# Editing a minibinder against a Legionella protein

The target is an autoinducer binding domain-containing protein from Legionella, and the starting design is an 82-residue minibinder. The structures and binding outcomes here are all computed, with no measured affinities behind them.

Target: MDVSKQQSRYLHSTFPEQFELQFYKNFHSLKKIGCDYFYFLGFNSGMSHRFCTDNNWIDFYHDEKFILDDPLKRIAEASTFIALPWSQITFSKKSEKKAIEGRQSFGLYNGITITRERNNKKYIFALSTEEMGHDLARYLLLEKSQVLQDFLTNCMQLFDQYLYMIFKDNSLMN

Starting design: MIPFKGKDGLDVQVLKFNDDEAVIMAAASEEPDMEMKKVKAKDVDPENVSYDEEKNEVEVKAGDKTYVLYLDENNKGKIKEK

Predicted starting complex, target first:
Amino acid sequence: MDVSKQQSRYLHSTFPEQFELQFYKNFHSLKKIGCDYFYFLGFNSGMSHRFCTDNNWIDFYHDEKFILDDPLKRIAEASTFIALPWSQITFSKKSEKKAIEGRQSFGLYNGITITRERNNKKYIFALSTEEMGHDLARYLLLEKSQVLQDFLTNCMQLFDQYLYMIFKDNSLMN
Amino acid sequence: MIPFKGKDGLDVQVLKFNDDEAVIMAAASEEPDMEMKKVKAKDVDPENVSYDEEKNEVEVKAGDKTYVLYLDENNKGKIKEK
């Protein structure tokens, strides 16, 4: 496979194994209460890193070119703070509906996209369930809000730790 | 869903989930935490959300109660009942 095609297909770097394992460990608290899918995207200083519990979805997302008209990407990137149930998206055009329908066809139901910004860093979370009848976004915000908040904080701290690690390594080289 | 941005990084959301249940949320842009409160969904719509620019406060009427969403002295999103 052409390396340049792989690089253009995947815009965001992945984390080293130790951090990926900790993202999975953090996610365990949400998995216990019915969350089946977790995607994280962190931005800092022109760098971006992603974590995803389902890399097959990542491949499908790019194969279908949903990135061109994904309303969740558009809203998340434009927002400093939002908690957006996928059922409440305001579409800017018809083609954006296909990105949401694609999630549903892949078994990603009743999700929520959450953004935070702090100290020139942006954190984007997507969470969903395999259970079509489970209103996960409602459940997390209304009934499990403290579990959700703890999870978000833990993942933000983990990304901050990663950035500190690469910052420190670069400083030692000078 | 009723998102609103005030001054100084005040971020407010009002989300209605069904006929009975809604949540109101207040945060500051630079803070990881948000304050959330479950409220009755009755009367939660755009006409019952107002912004006081001078105080930098959002007022939400929900059921028989009125809530004020604001930034406290430590730059944290807070919710109080009027």

The binder lays its strands across the target's Phe81 to Pro85 strand and the helical surface around Arg138, Leu141 and Leu142, while a binder loop reaches the target's Arg116 and Asn119. Below, residues numbered 80 or higher belong to the target, and the rest to the binder. Each trial edits the best design so far, called the template, and is compared with it.

1. What does E21L do? The binder's Glu21 forms a salt bridge with the target's Arg138 and rests against Leu142, close to the similarly charged Glu143. The edited design is a far poorer predicted binder, and no reliable bound arrangement emerges. Leucine cannot pair with arginine, so losing the salt bridge probably outweighs any relief from repulsion.

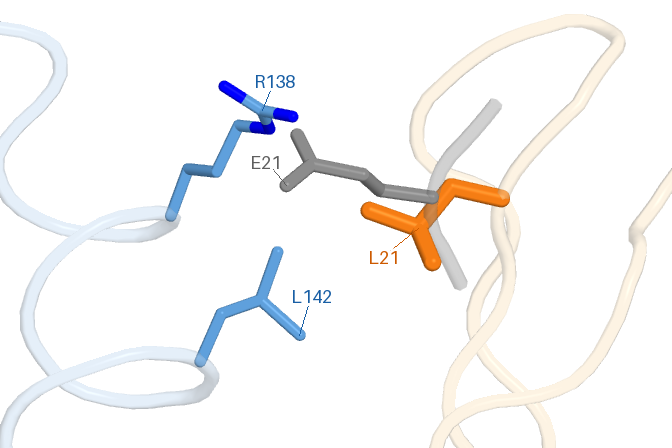
E21L beside Arg138 and Leu142, with the old side chain gray, the new one orange and target residues blue, as in all the close-ups. Here and below, any dashes link polar atoms that lie close in one sampled model; a bond that most other predictions lack is treated as absent in the text.

2. How does F17N/S29D fare? Phe17, on the binder's second strand, lies against Arg138, Leu141 and Leu142, while Ser29 only grazes Thr80 and Glu117. This pair is predicted to bind much more weakly, and its placement is uncertain. Stripping a ring from a hydrophobic patch is a plausible cause, but the two edits cannot be separated.

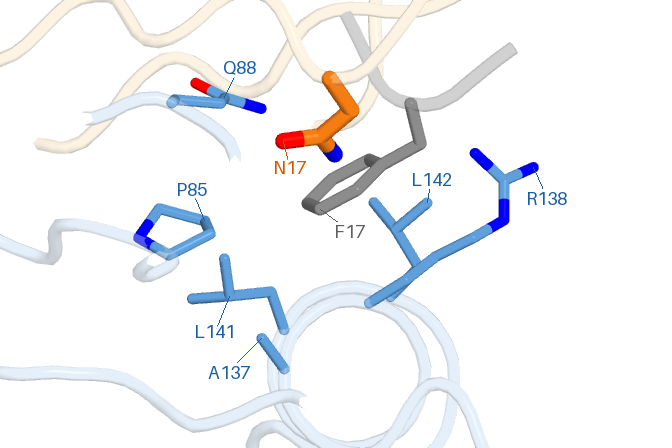
F17N among the target's Pro85, Arg138, Leu141 and Leu142.

3. What about E21F/E31R? It replaces Arg138's salt-bridge partner along with a loop glutamate that brushes Arg116. The result is a much poorer predicted binder with no dependable docked position. The missing salt bridge could explain this, though placing an arginine near Arg116 may also cost something.

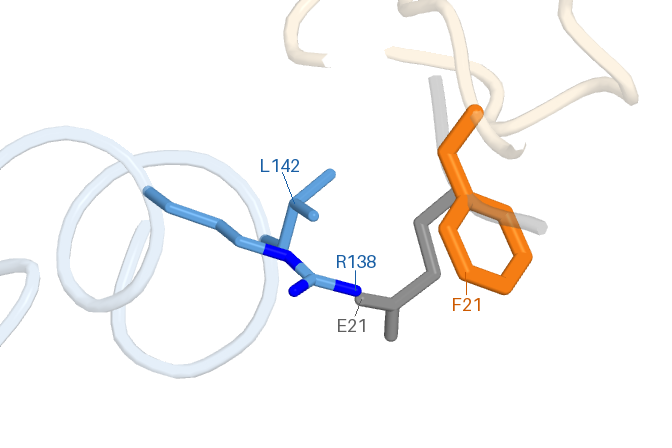
E21F with the target's Arg138 and Leu142.

4. How does M25T turn out? Met25 reaches from the binder's third strand to Ala83. With threonine, the design is predicted to bind more weakly. Thr25 makes no lasting contact, and the binder's Leu15, Glu30 and Met36 each lose one. The shorter side chain probably cannot span the gap.

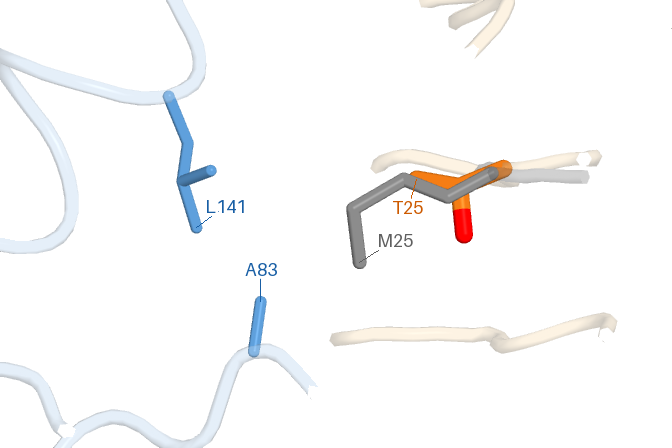
M25T near the target's Ala83 and Leu141.

5. What happens with K16Q? Lys16 hydrogen-bonds to Gln88 through its own backbone. Predicted binding is about the same. Gln16 keeps that bond, which needs no particular side chain, although the binder's Val23 slips off Leu142.

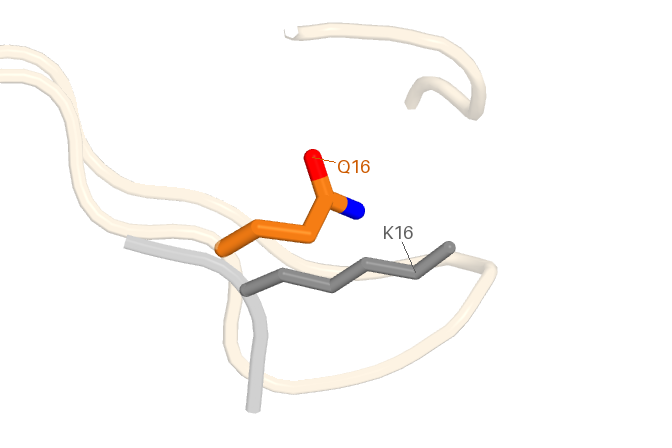
K16Q, with no target residue near enough to be drawn.

6. And K38R? Lys38, on the binder's fourth strand, leans on Leu142. The design is predicted to bind about as tightly as the template. Arg38 keeps the contact, adding a hydrogen bond to Leu142's backbone and a salt bridge with Glu143. Such polar bonds may barely repay the cost of displacing water.

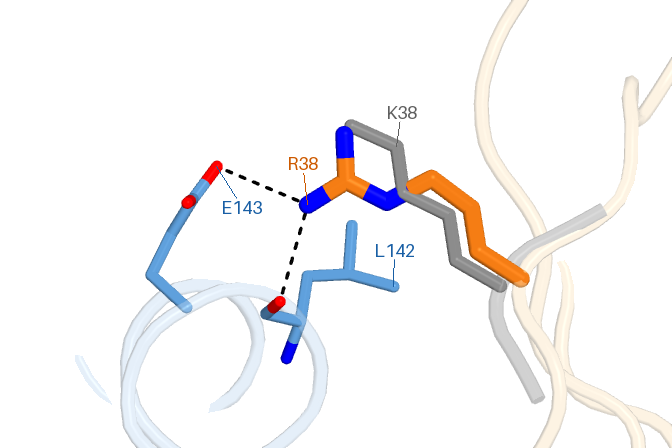
K38R beside the target's Leu142 and Glu143.

7. What comes of P3V? Pro3, in the binder's first strand, has no consistent contact with the target. The edit gives a better predicted binder and becomes the template. Val3 just brushes Ile82 and the binder's Met25 gains Phe81, while the loop loses contacts with Asn119 and Met156. These shifts explain little, but valine generally suits a strand better than proline and may steady this one.

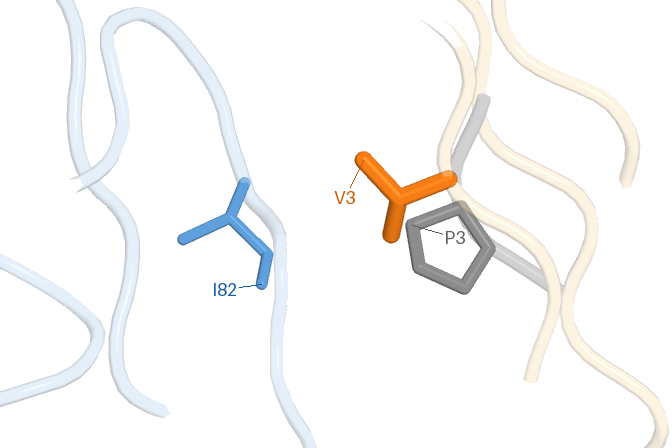
P3V next to the target's Ile82.

8. How does L15Y do? Leu15 sits against Pro85 from the binder's second strand. The tyrosine version is predicted to bind far more weakly. Tyr15 touches Ala83, Leu84, Pro85 and Gln88 and hydrogen-bonds to Ala83's backbone, but the binder's Met1, Asp11 and Gln13 each lose a contact. The ring may wedge in at its neighbors' expense.

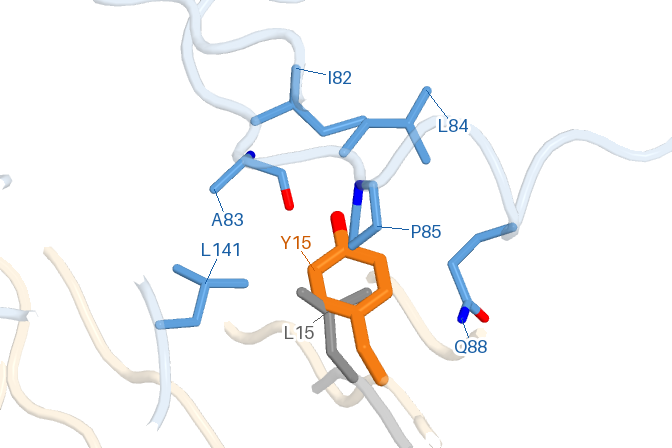
L15Y along the target's Ala83, Leu84, Pro85 and Gln88.

9. What does L15V do at the same spot? Again the edit replaces the leucine touching Pro85. Predicted binding is essentially unchanged. Val15 still reaches the proline, suggesting that a modest aliphatic side chain is enough.

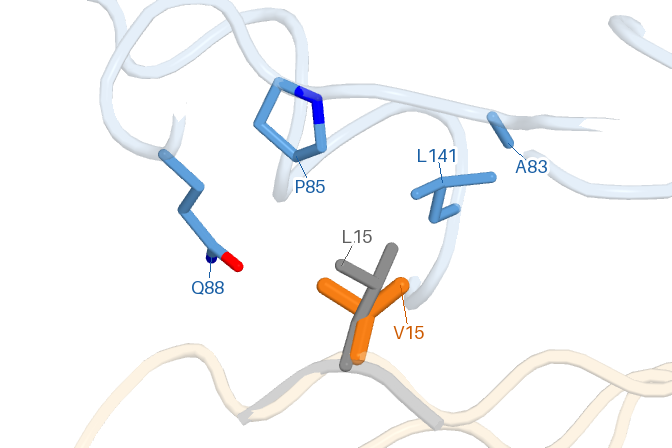
L15V near the target's Ala83 and Pro85.

10. Where does D11Y lead? Asp11 hydrogen-bonds to Thr80 and lies against Phe81. The design is neither a better nor a poorer predicted binder. Tyr11 stays against Phe81 and bonds to its backbone in place of Thr80. The binder's Met25 loses its contacts while Glu30, Pro32 and Met36 gain some, so the changes may cancel.

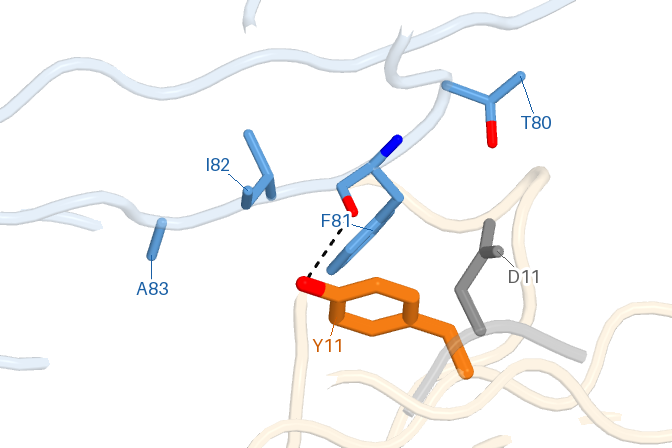
D11Y beside the target's Thr80 and Phe81.

11. What is the effect of E21D? Glu21 pairs with Arg138 and touches Leu142, and aspartate offers the same charge on a shorter chain. The design is predicted to bind more weakly. Asp21 retains both interactions, but among several shifts elsewhere, bonds to Thr80 and Arg116 disappear. Reach seems to matter too, perhaps because the binder must move to keep the salt bridge.

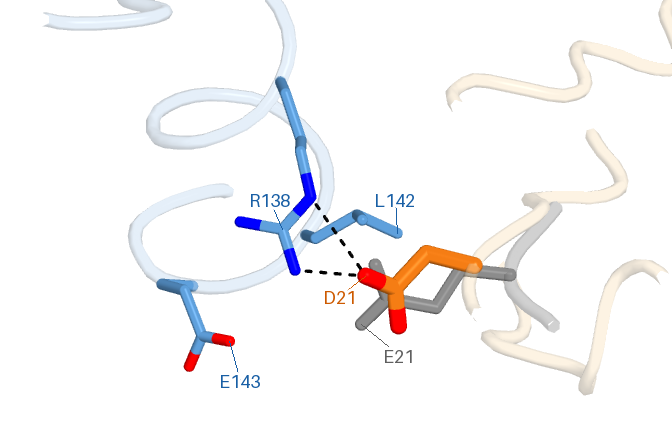
E21D with the target's Arg138, Leu142 and Glu143.

12. How does F17Q turn out? Phe17 covers Arg138, Leu141 and Leu142. Glutamine makes this a far poorer predicted binder. Gln17 reaches only Leu142, and a polar amide is probably a bad substitute for a broad nonpolar face. This lone edit supports the suspicion about position 17 in trial 2.

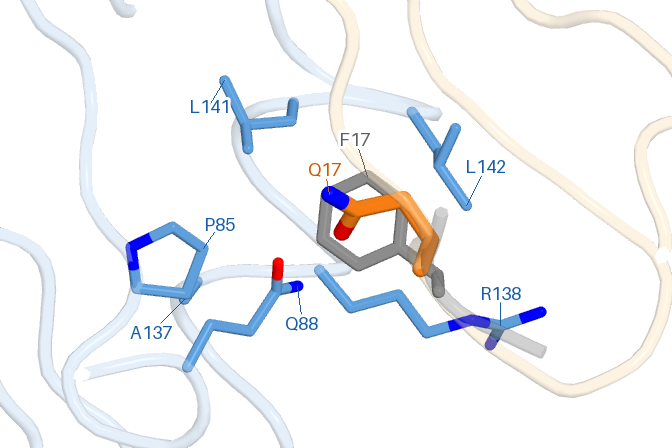
F17Q facing the target's Arg138, Leu141 and Leu142.

13. What happens with F17Y/P32I? Phe17 occupies that same helical patch, while Pro32 in the binder's loop makes a backbone hydrogen bond to Arg116. The pair is predicted to bind more tightly and becomes the template. Tyr17 keeps the old contacts, adds Pro85 and Ala137, and hydrogen-bonds to Asp135, Gln88 and Arg138's backbone. Ile32 keeps the Arg116 bond and meets Arg118, Thr153, Met156 and Gln157. Both cover more surface, so either or both could be responsible.

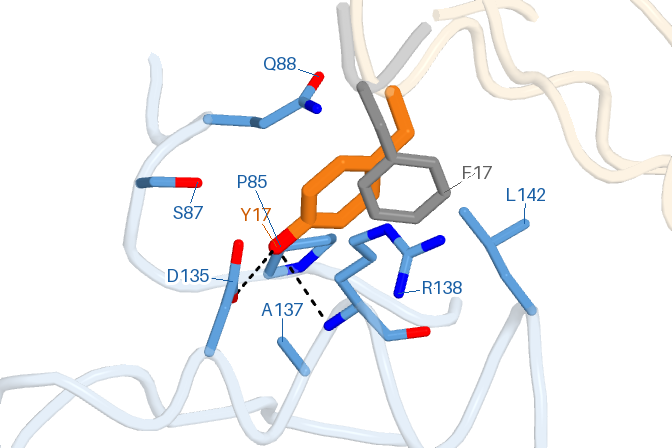
F17Y among the target's Pro85, Asp135, Ala137, Arg138 and Leu142.

14. What about Y17M? Tyr17 combines broad packing with hydrogen bonds to Asp135, Gln88 and Arg138. The methionine version is a poorer predicted binder. Met17 still touches Pro85, Arg138, Leu141 and Leu142 but makes none of those bonds. Nonpolar bulk appears to do only part of the job.

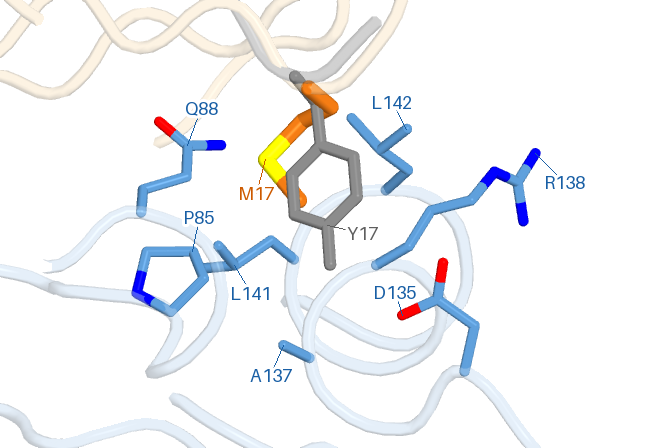
Y17M near the target's Pro85, Asp135, Arg138, Leu141 and Leu142.

15. How does K16I/E21S fare? Lys16 has its backbone bond to Gln88, and Glu21 its salt bridge with Arg138. The design is predicted to bind much more weakly. Ile16 keeps the backbone bond, while Ser21 makes only a hydrogen bond to Arg138 and leaves Leu142. The binder's Asp19 picks up a salt bridge with that arginine, apparently without compensating. Earlier trials point toward position 21, although isoleucine may contribute.

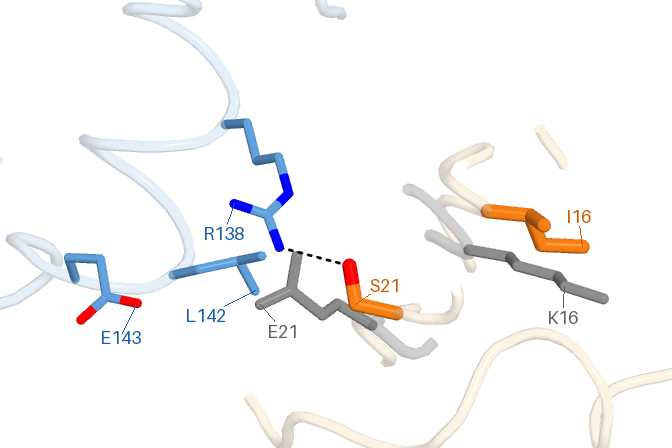
E21S, from K16I/E21S, with the target's Arg138, Leu142 and Glu143.

16. What does V3D do? In the current template, Val3 sits against Ile82. A far poorer predicted binder results. Asp3 leaves Ile82 and only skims Phe81, and the binder's Gln13 and Lys16 each lose a contact. Aspartate favors strands less than valine, and its charge probably suits this hydrophobic surface badly.

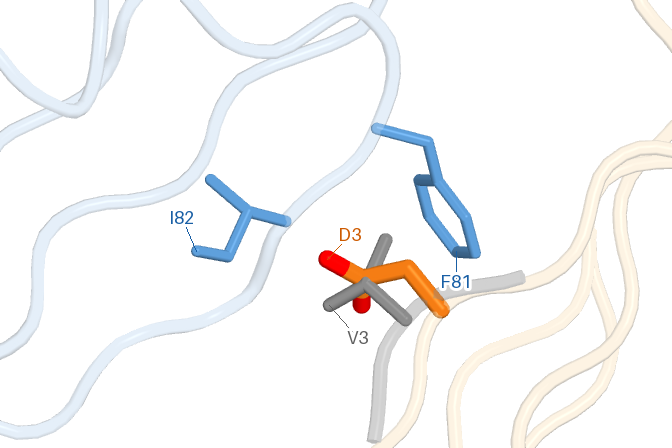
V3D beside the target's Phe81 and Ile82.

17. What comes of E30H/M36Y? Glu30 lightly touches Arg118 and Asn119, while Met36 stretches across Leu141, Ser145 and Gln149. Together the edits are predicted to bind far more weakly. His30 only grazes Arg118, and Tyr36 retains just Ser145. A rigid ring may fit the helix less well than methionine, but losing a negative charge near Arg118 could also matter.

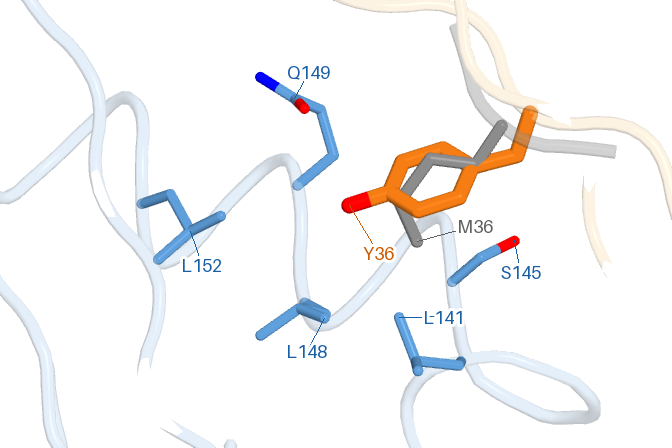
M36Y near the target's Leu141, Ser145 and Gln149.

18. How does A28S do? Ala28, on the binder's third strand, hydrogen-bonds to Arg116 through its backbone. Serine yields a better predicted binder and is carried forward. Ser28 keeps the bond, and Glu30's backbone gains bonds to Arg118 and Asn119, while the bonds to Gln88 and Met34's contact with Gln149 lapse. The hydroxyl has no evident target partner, so it may act indirectly by settling the loop.

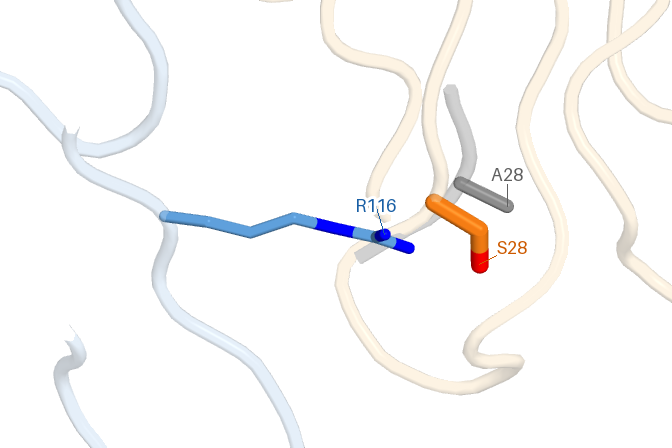
A28S next to the target's Arg116.

The best design overall carries P3V/F17Y/A28S/P32I. It is predicted to bind far more tightly than the starting design, with a confidently modelled interface.

Final design: MIVFKGKDGLDVQVLKYNDDEAVIMAASSEEIDMEMKKVKAKDVDPENVSYDEEKNEVEVKAGDKTYVLYLDENNKGKIKEK

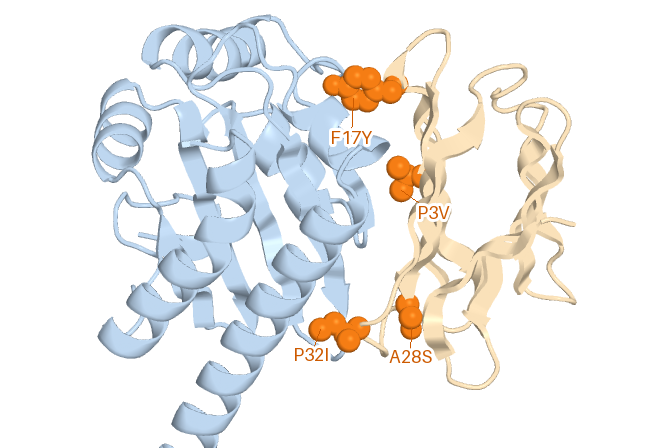
The final complex, with the target pale blue, the binder pale orange and the side chains that differ from the start as orange spheres.

So what does this target want? Along its helical surface, the predictions favor an aromatic ring at binder position 17, over Arg138, Leu141 and Leu142, with tyrosine also able to reach Asp135. They favor glutamate at 21, pairing with Arg138. Polar amides at 17 are best avoided, as are shorter or uncharged residues at 21.

Along the target's Phe81 to Pro85 strand, the predictions favor nonpolar side chains of suitable size: valine at 3 over proline or aspartate, leucine or valine at 15 over tyrosine, and methionine at 25 over threonine. Binder positions 11, 16 and 38 each tolerate the one substitution tried there alone.

Near the target's Arg116 to Asn119, the favored design relies on backbone hydrogen bonds, with serine at 28 and isoleucine at 32, and it keeps methionine at 36 against the helix. The evidence for 32 and 36, like that for tyrosine over phenylalanine at 17, comes only from paired edits. Throughout, the predictions favor side chains that fit without displacing their neighbors, and extra contacts alone do not ensure tighter predicted binding.